The binder covers a helical surface of a DUF4404 family protein, where leucines, valines and alanines lie among polar glutamine, serine, histidine and threonine side chains. All complexes described here are computer models, so every binding outcome is a prediction and not a measurement.

Target: MVGALDMQKSLAEELAALQEELARASAADPDLLTLVSHVVHDVTTLTAEPLNAGRGKLRARLEAQVGVFESDHPGIAAAIRRVVDALADLGI

Starting binder, a nanobody: QVQLVESGGGLVQPGGRLRLSCAASGFIFGLNTMQWYRQSPGTERELVAAIDQFDDSTDYGDSVKGRFTISRDNAKTTVYLEMNSLKPEDTATYYCSAGMAVISYWGRGTQVTVSS

Residues are numbered sequentially along each chain, not by an antibody scheme. Mutations are always in the binder, and the starting design is the first running best.

## Trial 1: I28L, L31F

In the binder's CDR1 loop, I28 rests against target L22, A23 and L33 and has a backbone hydrogen bond to target Q19, while L31 meets target S37. With I28L and L31F, does the binder hold on as well as before?

No, it is predicted to hold less well. The model cannot place it reliably, so contacts offer no explanation.

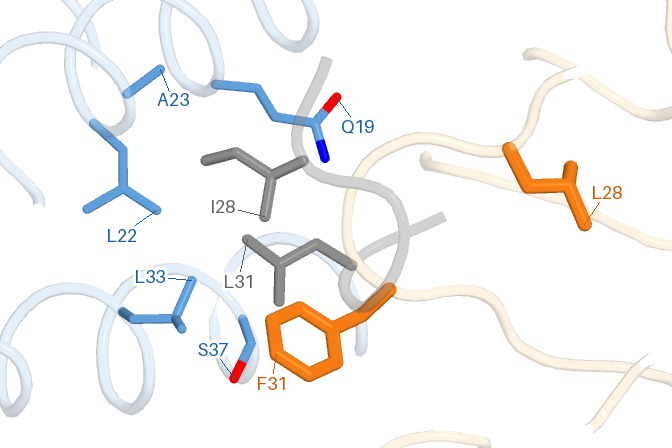
I28L and L31F near target Q19, L22 and S37, with old side chains gray, new ones orange and target residues blue. In every panel, a dashed line is a polar contact in that particular model; the description keeps to bonds found in a majority of the models.

## Trial 2: F54S, S104W

F54 in CDR2 lies against target V40, and S104 in CDR3 hydrogen-bonds to the backbone of target A12. What is the verdict on F54S with S104W: tighter, looser or the same?

Much looser, in the prediction, with no dependable pose. Lost aromatic packing and a lost hydroxyl could both contribute.

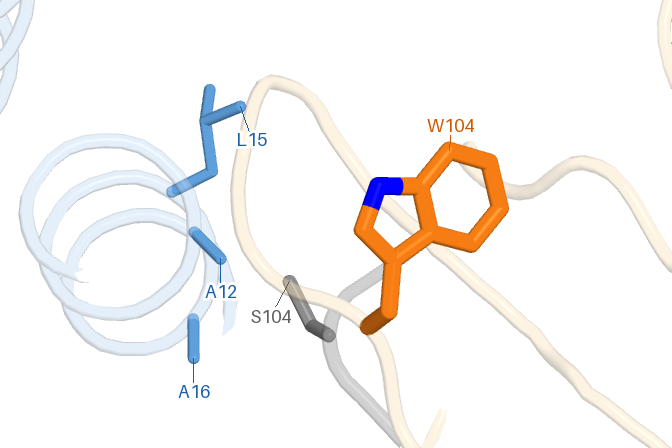
S104W beside target A12, L15 and A16.

## Trial 3: F27H, I28V, I103L

Binder F27 and I103 graze target Q19 and A12, respectively, while I28 covers target L22, A23 and L33. Should F27H, I28V and I103L together keep, gain or lose binding?

They are expected to lose a great deal. The placement is uncertain, but valine may fit that nonpolar patch less well than isoleucine.

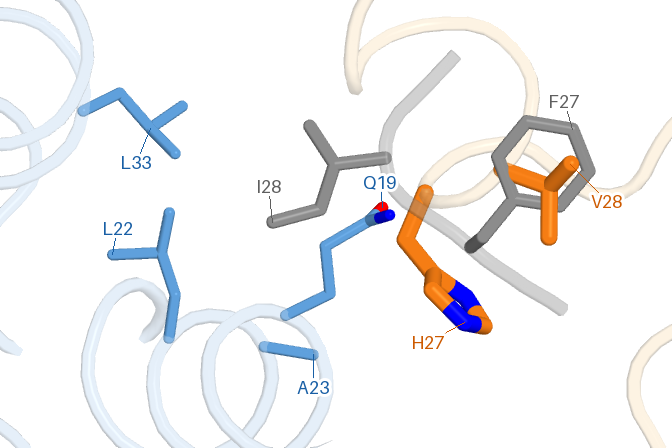
I28V and F27H near target Q19, L22, A23 and L33.

## Trial 4: L31F, F54Y, Y105W

Binder L31, F54 and Y105 touch target S37, V40 and A16, respectively. Should we expect L31F, F54Y and Y105W to boost binding?

No, expect a decline. All three side chains grow, so crowding is possible, though no reliable pose shows it.

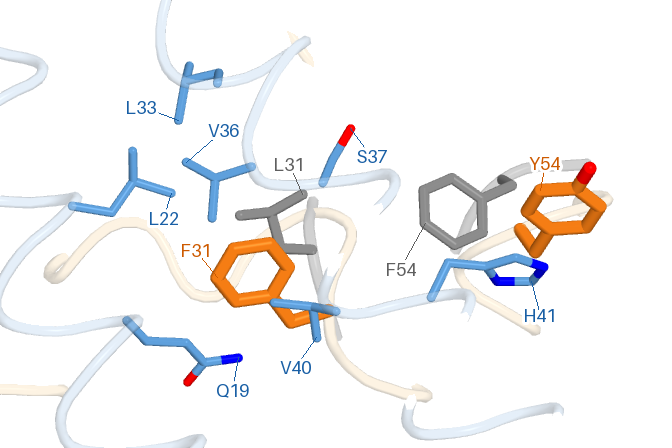
L31F and F54Y near target S37, V40 and H41.

## Trial 5: F54P, I103K, S104W

Binder F54 contacts target V40, while I103 brushes target A12 and S104 bonds to that alanine's backbone. Is there any benefit from F54P, I103K and S104W?

None: they are a large predicted liability. The new contacts are unclear, but proline may distort CDR2, and lysine brings charge toward a nonpolar spot.

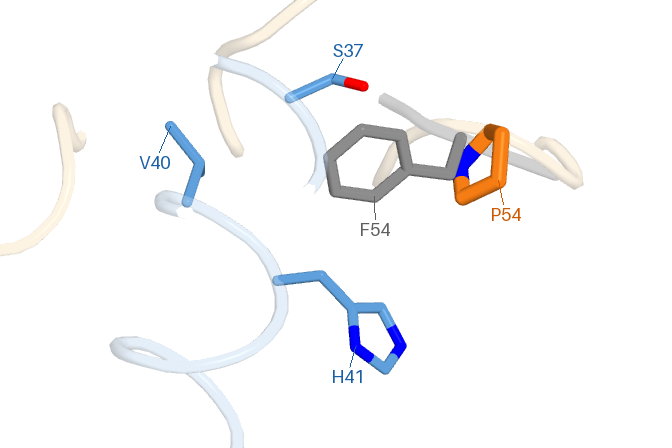
F54P beside target S37, V40 and H41.

## Trial 6: N32Y, F54P, S104D

In CDR1, N32 hydrogen-bonds to target Q19, while binder F54 and S104 engage target V40 and A12. Is a variant with N32Y, F54P and S104D worth synthesizing for tighter binding?

No, it is predicted to bind worse. Without a trustworthy pose, the loss cannot be traced to any one contact.

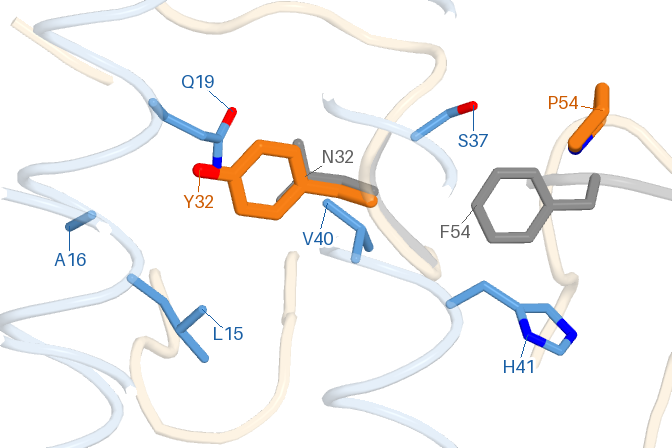
F54P and N32Y near target Q19, V40 and H41.

## Trial 7: N32Y, F54Y

The running best still has N32 bonded to target Q19 and F54 against target V40. With N32Y and F54Y, does it hold on as well?

Yes, and its predicted hold is far better, making this the running best. Y32 keeps the hydrogen bond to target Q19, and Y54 lies against target H38 and H41. Binder I28 and L31 gain packing against target Q19, and L31 also against target L22. In exchange, binder I28 and M100 stop packing against target L33 and Q19, respectively, and S104 loses its hydrogen bond.

Tyrosine's ring and hydroxyl plausibly suit glutamine and histidine neighbors. Neither mutation earns sole credit, and each has already appeared in a losing combination.

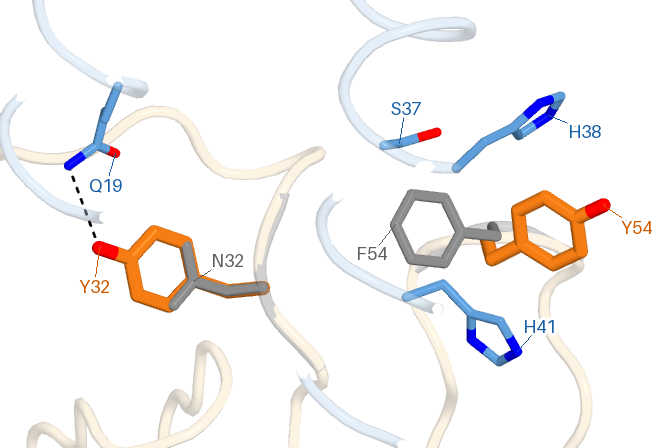
N32Y and F54Y with target Q19, S37, H38 and H41.

## Trial 8: L31W, A101Y

Binder L31 now nestles among target Q19, L22, L33, V36 and S37. In CDR3, A101 sits on target V43 and T44, its backbone hydrogen-bonded to the latter. Do L31W and A101Y make binding tighter, looser or the same?

Far looser, as modelled. No clear pose emerges, but both sites may be too snug for large rings.

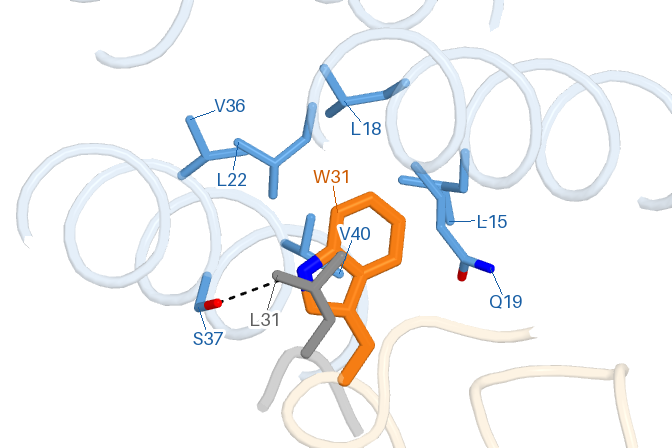
L31W among target Q19, L22, V36 and S37.

## Trial 9: T33N, Q53S

T33 in CDR1 has no lasting target contact, while Q53 in CDR2 hydrogen-bonds to the backbone of target S37. Would T33N with Q53S keep, gain or lose binding?

Binding is expected to stay about level, and neither mutation is carried forward. N33 skims target T44, and S53 loses the hydrogen bond, which suggests that this bond is dispensable.

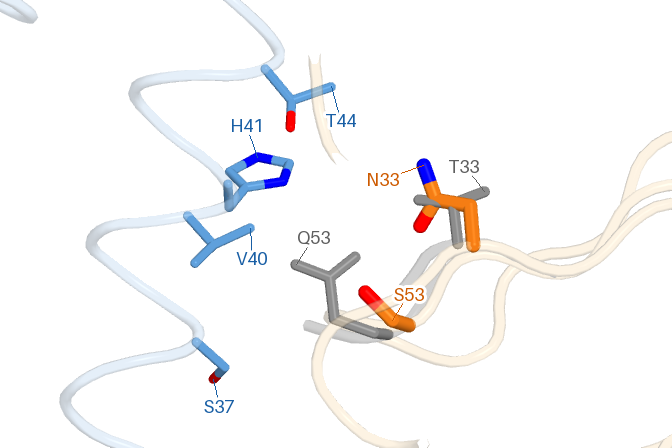
Q53S and T33N near target S37, H41 and T44.

## Trial 10: I28N, G30W, A101N

Binder I28 covers target Q19, L22 and A23, G30 grazes target L33 and S37, and A101 meets target V43 and T44. Should I28N, G30W and A101N boost binding?

No, expect a steep decline. The pose is unresolved, but asparagines may suit these largely nonpolar sites poorly, and tryptophan may not fit where glycine does.

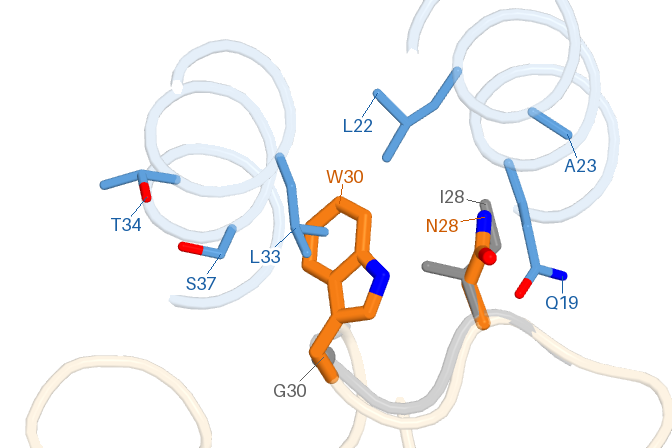
I28N and G30W near target L22, A23, L33 and S37.

## Trial 11: I28W, G30A, Y32T

Binder I28 and Y32 both engage target Q19, and G30 lightly touches target L33 and S37. Is anything gained from I28W, G30A and Y32T?

No, the predicted cost is heavy, and the model finds no convincing placement. Tryptophan may crowd its site, and threonine may fall short of target Q19.

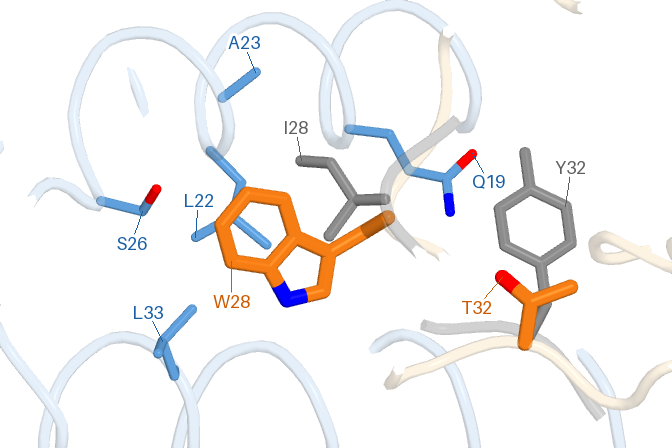
I28W and Y32T near target Q19, L22 and A23.

## Trial 12: G30A, T33N, D56G

Binder G30 only brushes target L33 and S37, while T33 and the CDR2 residue D56 have no steady partner on the target. Are G30A, T33N and D56G worth making for tighter binding?

Yes, predicted binding improves, and all three enter the running best. A30 rests on target L33, N33 skims target T44, and G56 makes no lasting contact. Alanine's methyl group meeting a leucine is a plausible cause, though no variant isolates it.

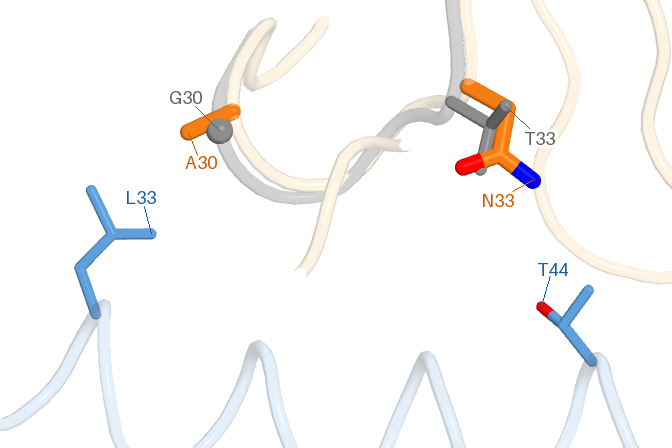
G30A and T33N with target L33 and T44.

## Trial 13: I28V, D52S, M100I

Binder I28 covers target Q19, L22 and A23, D52 in CDR2 grazes target H41, and M100 in CDR3 spans target L15 and V40. With I28V, D52S and M100I, does the binder hold on as well?

No, its computed hold is much weaker. V28 keeps target Q19 but loses L22 and A23, and I100 keeps target V40 but loses L15. Binder L31 also lets go of target L33, and V102 of target L11 and A12. Shorter reach probably loosens the fit, even though positions 28 and 100 stay hydrophobic.

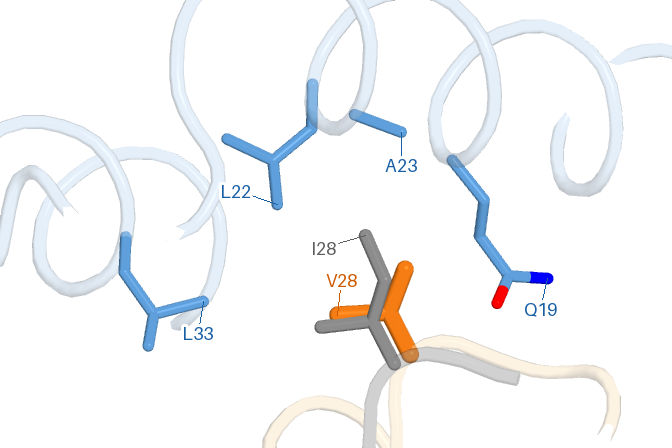
I28V beside target Q19, L22, A23 and L33.

## Trial 14: L31R, D52L

Binder L31 sits among target L22, L33, V36 and S37, and D52 just reaches target H41. What is the verdict on L31R with D52L: tighter, looser or unchanged?

Much looser, by prediction. No pose is dependable, but arginine's charge likely clashes with such nonpolar surroundings.

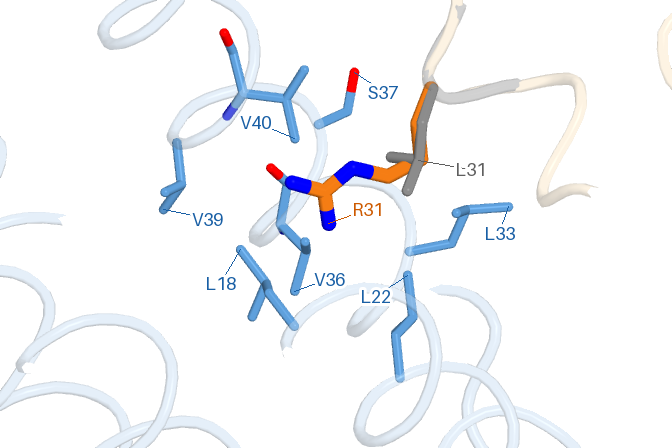
L31R among target L22, L33, V36 and S37.

## Trial 15: A30G, Y32R, Y54N

Binder A30 touches target L33, Y32 bonds to and leans on target Q19, and Y54 meets target H38 and H41. Will A30G, Y32R and Y54N keep, gain or lose binding?

A large loss is expected. The new contacts are unknown, but removing a methyl group and two rings probably strips away useful packing.

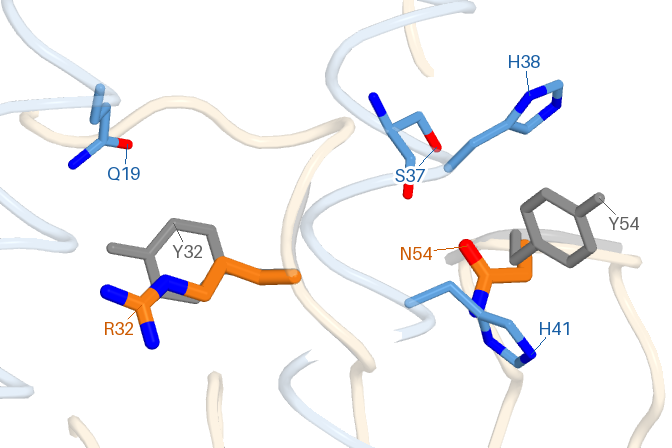
Y54N and Y32R near target Q19, H38 and H41.

## Trial 16: Y32L, Y54L

Binder Y32 hydrogen-bonds to target Q19, and Y54 lies along target H38 and H41. Should we expect a boost from Y32L and Y54L?

No, expect a sharp drop. L54 still contacts both histidines, plus target S37, whereas L32 has no stable contact. Binder F27 now leans on target Q19, but apparently cannot make up for the missing tyrosines.

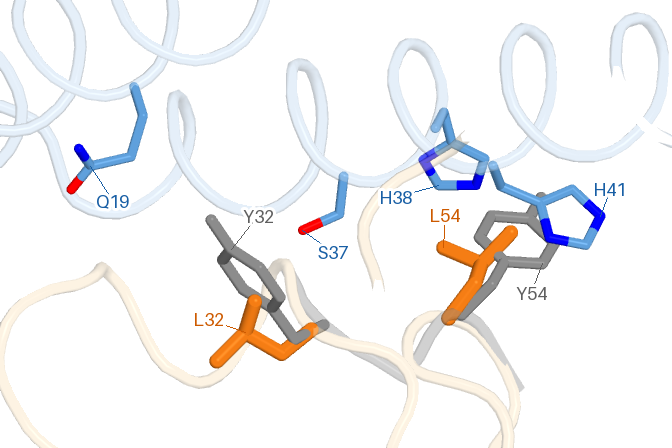
Y54L and Y32L with target Q19, S37, H38 and H41.

## Trial 17: F27W, D52Q, Y54F

Binder F27 and D52 graze target Q19 and H41, respectively, and Y54 rests on target H38 and H41. Is there any benefit from F27W, D52Q and Y54F?

None: predicted binding falls greatly, and the pose is uncertain. The tyrosine hydroxyl may matter, but the two enlarged side chains could equally be responsible.

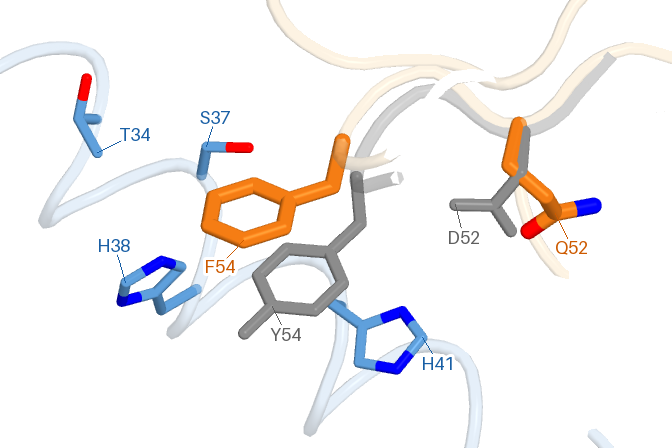
Y54F and D52Q near target S37, H38 and H41.

## What the target favors

The overall best design comes from trial 12 and carries G30A, N32Y, T33N, F54Y and D56G. It is predicted to bind far better than the start, with moderate confidence in the modelled interface.

Final sequence: QVQLVESGGGLVQPGGRLRLSCAASGFIFALYNMQWYRQSPGTERELVAAIDQYDGSTDYGDSVKGRFTISRDNAKTTVYLEMNSLKPEDTATYYCSAGMAVISYWGRGTQVTVSS

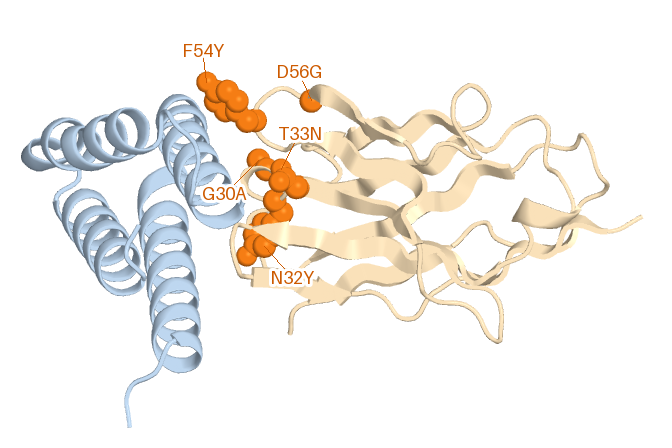
The final complex, with the target pale blue, the binder pale orange and side chains that differ from the start as orange spheres.

Because mutations come in groups throughout, preferences at single positions are inferences. In CDR1, the predictions favor isoleucine at 28, a small alanine at 30 and leucine at 31 over the patch formed by target L22, A23, L33 and V36. They also favor a pair of tyrosines, with Y32 hydrogen-bonding to target Q19 and Y54 against target H38 and H41. In CDR3, the favored design keeps a long M100 across target L15 and V40, a small A101 at target V43 and T44, and nonpolar V102 and I103 around target A12.

The predictions disfavor combinations that reshape binder I28, put rings or charge at 31, shorten M100, enlarge A101 or replace the paired tyrosines. Binder positions 33, 53 and 56 appear more tolerant, but at the main contacts, shape and reach seem to matter as much as hydrophobicity.